Scientist: The target is the flagellar protein FliT from Pseudothermotoga, possibly just one domain of it: MKEIFEIEKQIDSLIEQHEYEKILNLLFQREKLIKNLSSIDKKIAQILVEADKVRIDKIKSHMAQIQQNALQTKNAESAIKLYRYISDSKGTRLDEKM

The starting binder is a nanobody, numbered sequentially rather than by an antibody scheme: QVQLVESGGGSVQAGGSLRLSCAASGTTDDIYIMGWFRQAPGKEREGVAALDTDDGSTYYADSVKGRFTVSLDNAKNTVYLQMNSLKPEDTALYYCAALYGGPRGAPREPFVFYWGQGTQVTVSA

Co-folded model of the target and the binder:
């Protein structure tokens, strides 16, 4: 059980550091440890891992913000490209000796 | 903080019974599990019985199933361990334990175990 508590502390620290690959390794270690626990220790571990719900929600919120920011940037870039295309088409039409 | 105080330990002959009590004080509304662990000389500490404070579910080590019963008196914030049909191998220092996780539904605090000082149970052949 002490190892699982230490893993929980490390996971929370790594979330703050955005070290998500290292978190995946710790989750694998935790799963292996839990598999060999007695019924009492398993129940305790099941309650401890409920923190994953809060962790997952925090990570999902962060990812959604990143995705929203990327979409806003893409929309702005597309609008600029369209504006330049319209301006260039007017100039290009004049420039094409048409 | 949570403080835990055990009582009820002692010496008994094999086949006898004891009832352990553990009074919890402090921020007890934030406890998720209350239970009992034991440690015999030269052995690692092991879980004996535990109770989920949310739904009242109970859990037991295989070695004590049918002989030990864990219960909780919410009004007194006291968990009990009724130990029947005691065997010499039940001899150990028994610790009350509480898994603290902070208020449910609030930002999660790190889970922490609080431990009592232990009460000795000795079962003579």
């Amino acid at each position: 059980m002490k190892e699982i508590f230490e893993i929980e502390k490390q996971i929370d620290s790594l979330i703050e550091q955005h070290e998500y690959e290292k978190i995946l390794n710790l989750l694998f270690q935790r799963e292996k440890l839990i598999k060999n626990l007695s019924s009492i220790d398993k129940k305790i571990a099941q309650i401890l891992v409920e923190a994953d719900k809060v962790r997952i929600d925090k990570i999902k919120s962060h990812m959604a913000q990143i995705q929203q920011n990327a979409l806003q940037t893409k929309n702005a870039e597309s609008a600029i490209k369209l504006y330049r295309y319209i301006s260039d088409s007017k100039g290009t039409r004049l420039d094409e000796k048409m | 903080q949570v403080q835990l105080v055990e009582s009820g330990g002692g010496s008994v002959q094999a086949g006898g019974s004891l009832r352990l009590s553990c009074a919890a004080s402090g921020t007890t509304d934030d406890i998720y599990i209350m239970g009992w662990f034991r440690q015999a000389p030269g052995k690692e500490r092991e879980g004996v019985a535990a109770l989920d404070t949310d739904d009242g579910s109970t859990y037991y080590a295989d070695s004590v199933k049918g002989r030990f019963t864990v219960s909780l008196d919410n009004a007194k914030n006291t968990v009990y361990l009724q130990m029947n049909s005691l065997k010499p191998e039940d001899t150990a220092l028994y610790y009350c334990a509480a898994l603290y996780g902070g208020p449910r539904g609030a930002p999660r605090e790190p889970f922490v175990f609080y431990w009592g000082q232990g009460t000795q149970v000795t079962v003579s052949a």

What is the site like?

Colleague: It is a helical surface, with the target's Ile40, Ile44, Ile47, Leu48 and Val54 among charged residues such as Asp12, Lys43 and Arg55. Every structure and binding effect here is inferred by computation, not observed.

Scientist: Each trial changes the parent sequence, meaning the best binder so far. The start has no dependable pose, so its contacts are unknown. Do p.Tyr32Phe in CDR1, p.Ala50Tyr in CDR2 and p.Leu99Asp in CDR3 improve binding?

Colleague: No, predicted binding is worse. The variant has no dependable pose either, leaving the cause open.

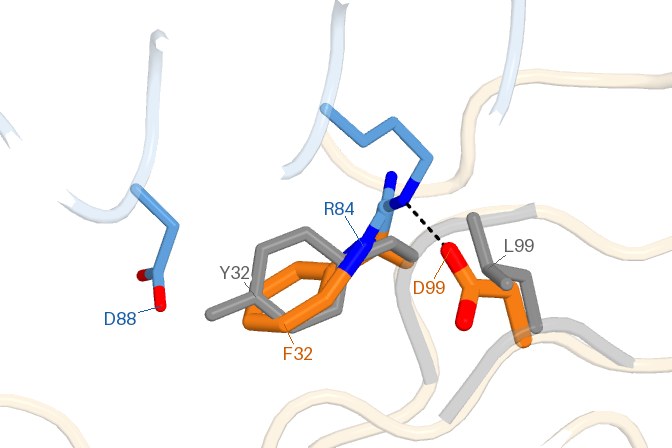
p.Leu99Asp and p.Tyr32Phe with target Arg84 and Asp88, showing old side chains in gray, new in orange and target residues in blue. Each close-up shows one of several predicted models, with close polar atoms joined by dashes; some don't hold up in repeat predictions, and the text doesn't count them.

Scientist: Assume p.Phe111Leu, p.Val112Leu and p.Phe113Val are introduced in CDR3. Is binding predicted to drop?

Colleague: Yes, it is. Two aromatic rings go, but no reliable contacts link that to the drop.

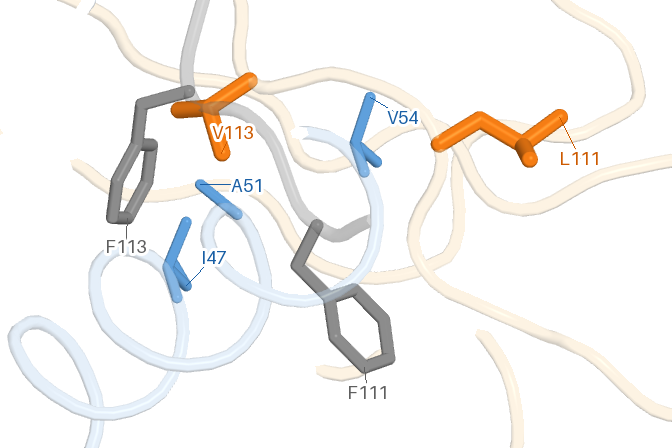
p.Phe113Val and p.Phe111Leu with target Ile47, Ala51 and Val54.

Scientist: I need a binder at least as good as the parent sequence. Does p.Ile33Glu in CDR1, with p.Tyr59Arg in CDR2 and p.Leu99Ile, clear that bar?

Colleague: No, it falls short in the prediction. Even with two new charges, its placement stays uncertain.

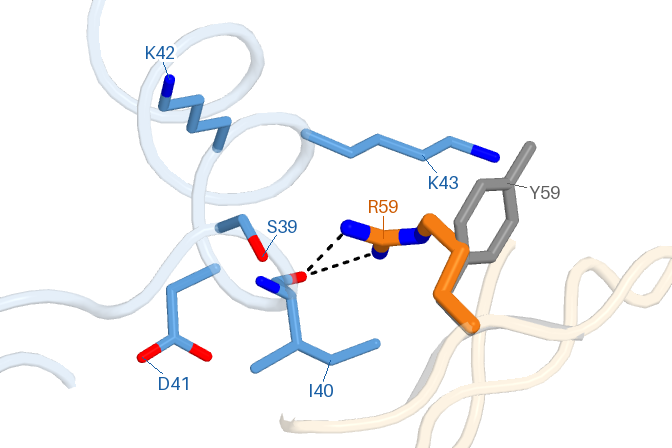
p.Tyr59Arg with target residues Ser39 through Lys43.

Scientist: Quick question: do p.Tyr32Gly, p.Leu99Gln and p.Phe111Leu make it bind better?

Colleague: No, it is expected to bind worse. All three shed hydrophobic surface, though no trustworthy pose confirms that as the reason.

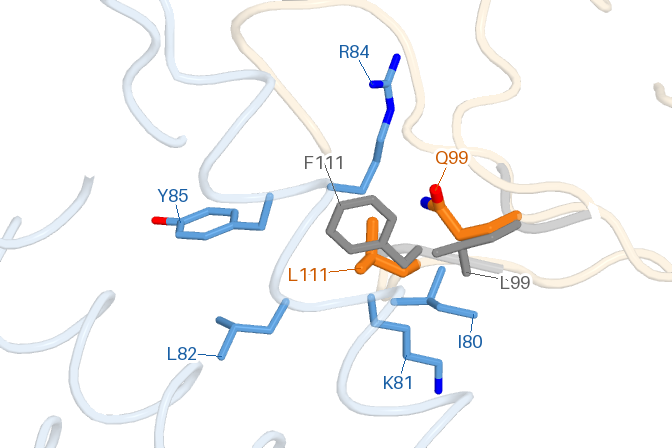
p.Phe111Leu and p.Leu99Gln with target Ile80, Leu82 and Tyr85.

Scientist: What happens when the binder carries p.Ile33Ser, plus p.Arg108Ile and p.Phe113Trp in CDR3?

Colleague: Predicted binding deteriorates, with no settled interface to explain it.

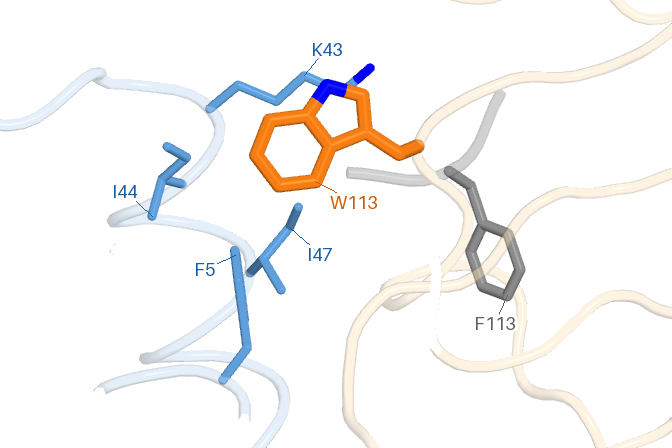
p.Phe113Trp with target Phe5, Lys43, Ile44 and Ile47.

Scientist: Do p.Phe111Leu and p.Phe113Tyr improve binding?

Colleague: No, computed binding is worse, and the pose remains unresolved.

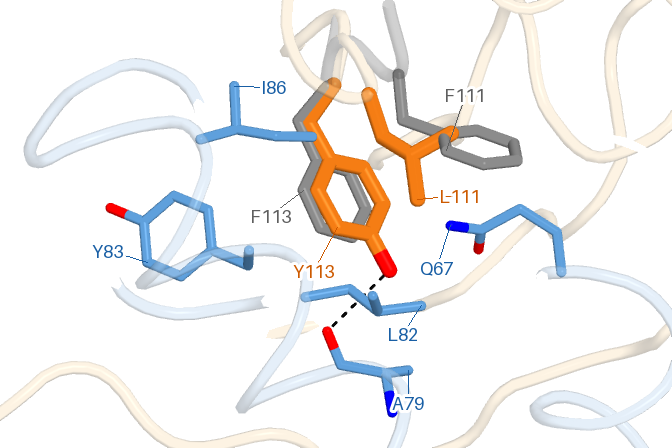
p.Phe111Leu and p.Phe113Tyr with target Leu82, Tyr83 and Ile86.

Scientist: Assume p.Ile33Pro and p.Leu99Tyr are introduced. Is binding predicted to drop?

Colleague: Yes. Proline restricts the backbone and tyrosine needs more room, but without a credible pose I can't blame either.

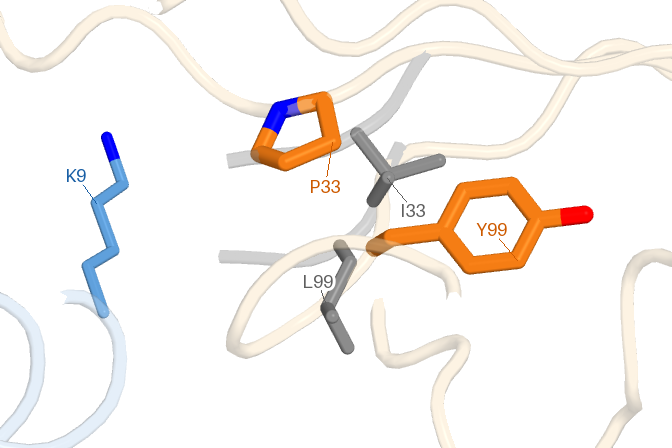
p.Leu99Tyr and p.Ile33Pro with target Lys9.

Scientist: Does p.Thr28Ile in CDR1, with p.Ala106Trp and p.Arg108Tyr in CDR3, at least match the parent sequence?

Colleague: Yes, it is predicted to surpass it, and becomes the new parent sequence. A defined pose appears. Trp106 lies against the target's Asp12, Ile15, Glu16, Val54, Arg55 and Lys58, and hydrogen-bonds to Glu16. Tyr108 hydrogen-bonds to the target's Asp12 and Arg55 and touches Ala51. Ile28 makes no lasting contact. Both aromatics combine a broad ring with a polar group, which plausibly suits this partly charged patch, though no swap is isolated.

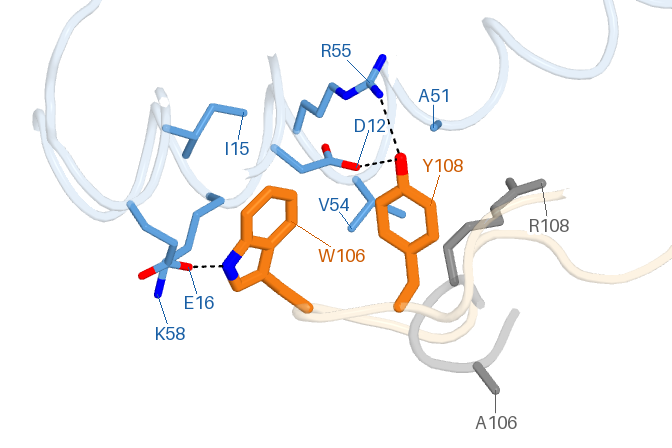
p.Ala106Trp and p.Arg108Tyr with target Asp12, Glu16, Val54 and Arg55.

Scientist: In CDR3, Pro103 now rests on the target's Ala51 and Val54, Gly105 grazes Val54, and Phe111 covers Ile47 and Leu48. Do p.Pro103Tyr, p.Gly105Phe and p.Phe111Leu make it bind better?

Colleague: No, it is predicted to bind far worse, and the pose becomes unreliable. The loop may need glycine's small size or flexibility at 105, but the other swaps could contribute.

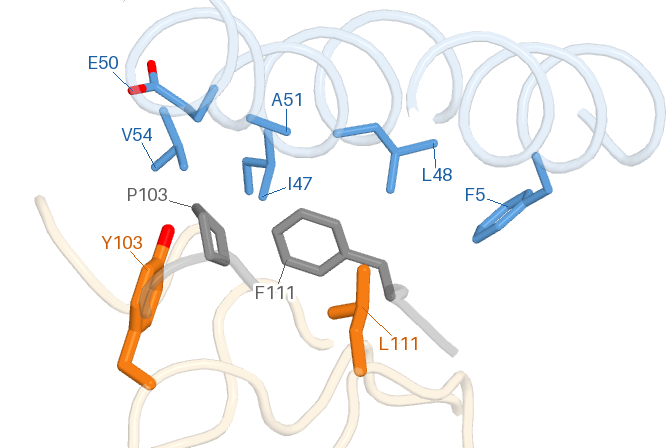
p.Phe111Leu and p.Pro103Tyr with target Ile47, Leu48, Ala51 and Val54.

Scientist: Ile33 touches the target's Lys43 and Ile47, and Pro103 its Ala51 and Val54. What happens with p.Ile33Leu and p.Pro103Phe?

Colleague: Predicted binding improves greatly, and both carry forward. Leu33 keeps the same partners, while Phe103 extends to the target's Glu50 as well. The ring probably covers more of the helix, although leucine may also fit better.

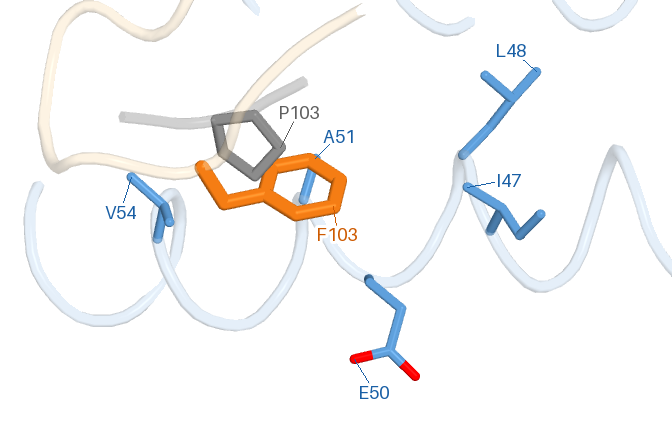
p.Pro103Phe with target Glu50, Ala51 and Val54.

Scientist: Tyr32 and Leu33 share the target's Ile47, Leu33 also meets Lys43, and Gly105 skims Val54. Do p.Tyr32Phe, p.Leu33Tyr and p.Gly105Pro improve binding?

Colleague: No, modelled binding is much worse, with no dependable pose. Tyrosine may crowd position 33, or proline may distort CDR3. This is another loss involving Gly105, again in company with other swaps.

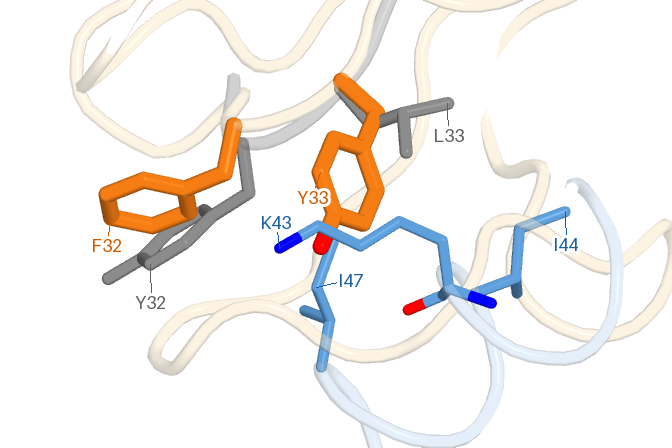
p.Tyr32Phe and p.Leu33Tyr with target Lys43, Ile44 and Ile47.

Scientist: Tyr59 contacts the target's Ile40 and Lys43, Phe103 its Glu50, Ala51 and Val54, and Tyr108 bonds to Asp12 and Arg55. Assume p.Tyr59Ser, p.Phe103Asn and p.Tyr108Phe. Is binding predicted to drop?

Colleague: Yes, it is. Ser59 keeps only Ile40, and Asn103 has no persistent partner. Phe108 still packs but, lacking the hydroxyl, loses both hydrogen bonds. Trp106 also slips off the target's Arg55. The binder's Ser57 gains a hydrogen bond to target Lys43, apparently too little to compensate.

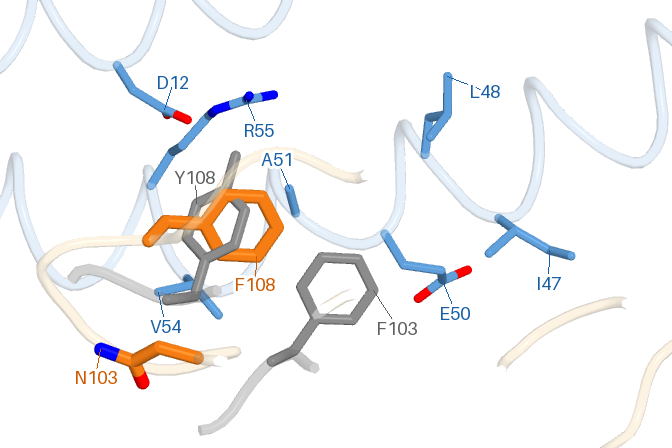
p.Tyr108Phe and p.Phe103Asn with target Asp12, Glu50, Ala51 and Arg55.

Scientist: Asp52 in CDR2 forms a salt bridge with the target's Lys43, while Tyr59 and Phe103 sit as before. Does a variant with p.Asp52Tyr, p.Tyr59His and p.Phe103Tyr hold its own against the parent sequence?

Colleague: No, it is predicted to fall far short, and its placement is uncertain. Removing the charge opposite Lys43 is a plausible cause. Tyrosine at 103 also features in an earlier large loss, so its hydroxyl may be unwelcome.

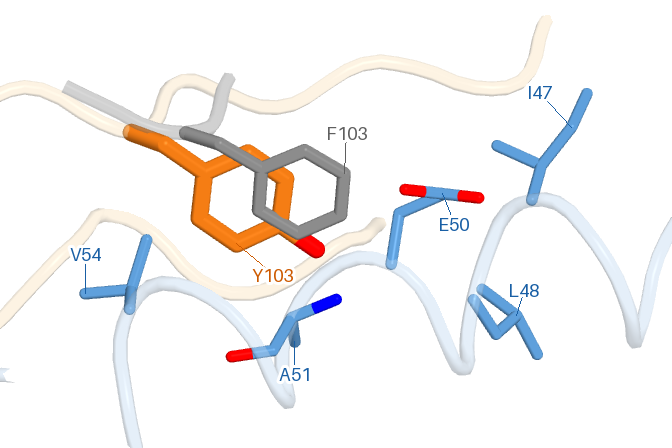
p.Phe103Tyr with target Glu50, Ala51 and Val54.

Scientist: In CDR3, Gly101 and Arg104 have no regular partners, and Phe111 covers the target's Ile47 and Leu48. Do p.Gly101Ala, p.Arg104His and p.Phe111Ala make it bind better?

Colleague: Yes, predicted binding goes up, making this the parent sequence. Ala101 still has no steady contact, His104 brushes the target's Val54, and Ala111 keeps only Leu48. The binder's Leu99 gains target Ile44 and Leu48, while its Ala50 loses Ile40 and Phe103 loses Val54. Perhaps the smaller residue at 111 lets Leu99 settle in, but these mixed changes don't clearly explain the gain.

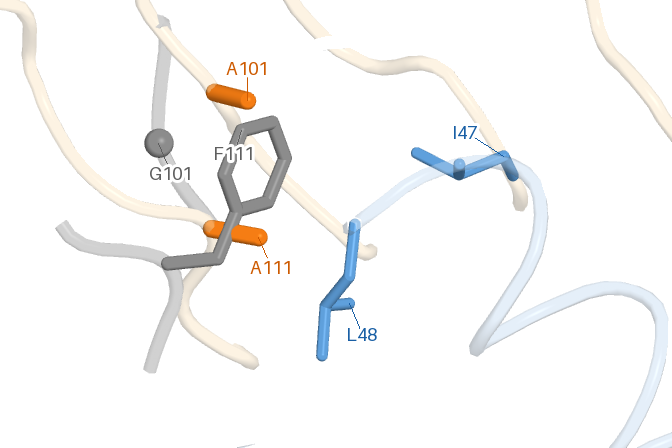
p.Phe111Ala and p.Gly101Ala with target Ile47 and Leu48.

Scientist: Tyr59 now meets the target's Ser39, Ile40 and Lys43, Phe103 its Glu50 and Ala51, and Trp106 spans the patch from Ile15 to Arg55. What happens with p.Tyr59Gln, p.Phe103Leu and p.Trp106Glu?

Colleague: Predicted binding deteriorates sharply, and no reliable pose remains. Three aromatic contacts go at once. Glutamate at 106 would also face the target's Asp12 and Glu16, which may repel it.

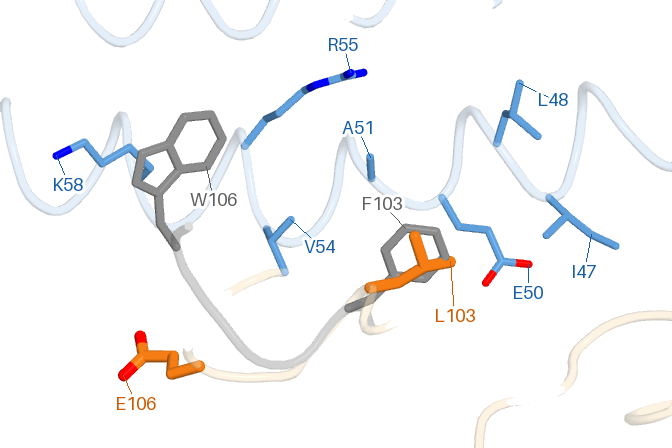
p.Trp106Glu and p.Phe103Leu with target Glu50, Val54, Arg55 and Lys58.

Scientist: Tyr32 touches the target's Ile47, Phe103 its Glu50 and Ala51, and Tyr108 links Asp12 and Arg55. Do p.Tyr32Lys, p.Phe103Pro and p.Tyr108Arg improve binding?

Colleague: No, predicted binding is far worse. Lys32 still reaches Ile47, but Pro103 has no stable contact. Arg108 gains a salt bridge to the target's Asp12 and a hydrogen bond to its Leu48 backbone, yet sits near its positive Arg55. The binder's Leu99 loses target Leu48, while Ala50 regains Ile40. Repulsion and lost packing probably outweigh the new bonds.

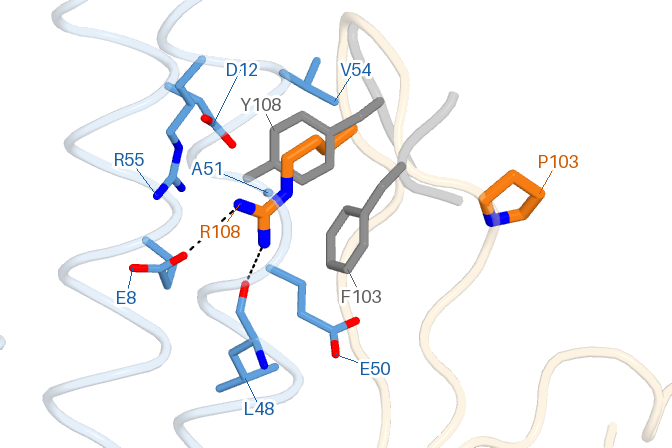
p.Tyr108Arg and p.Phe103Pro with target Asp12, Leu48, Ala51 and Arg55.

Scientist: Which design is best overall?

Colleague: The one carrying p.Thr28Ile, p.Ile33Leu, p.Gly101Ala, p.Pro103Phe, p.Arg104His, p.Ala106Trp, p.Arg108Tyr and p.Phe111Ala. It has a confidently modelled interface and is predicted to bind far better than the start: QVQLVESGGGSVQAGGSLRLSCAASGTIDDIYLMGWFRQAPGKEREGVAALDTDDGSTYYADSVKGRFTVSLDNAKNTVYLQMNSLKPEDTALYYCAALYAGFHGWPYEPAVFYWGQGTQVTVSA

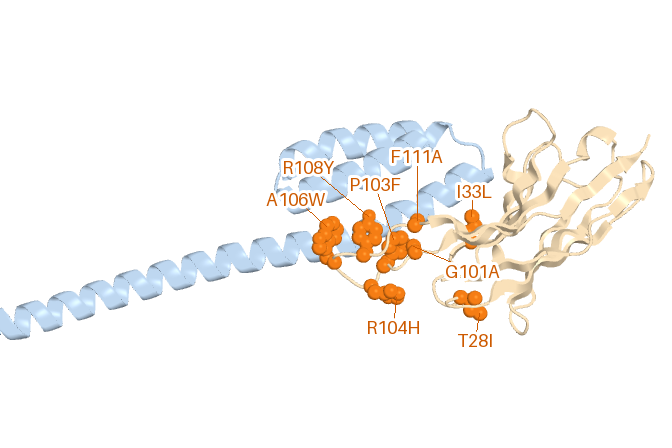
The final complex, with the target pale blue, the binder pale orange and side chains that differ from the start as orange spheres.

Scientist: So what does this target want from a binder?

Colleague: The predictions favor aromatics in CDR3: tryptophan at 106 across the target's Ile15, Glu16 and Val54, neutral tyrosine at 108 bonding to both Asp12 and Arg55, and phenylalanine at 103 over Glu50 and Ala51.

The target's hydrophobic Ile44, Ile47 and Leu48 are covered by the binder's Tyr32, Leu33, Leu99, Ala111 and Phe113, with a small residue sufficing at 111. In CDR2, the predictions favor Asp52 opposite the target's Lys43 and Tyr59 over its Ile40, while the binder's framework Tyr60 adds a backbone hydrogen bond to target Ser39.

They argue against acid at 106, positive charge or a missing hydroxyl at 108, polar residues at 103, and replacing Gly105 or Asp52. Since every trial combines swaps, each single-position preference remains an inference.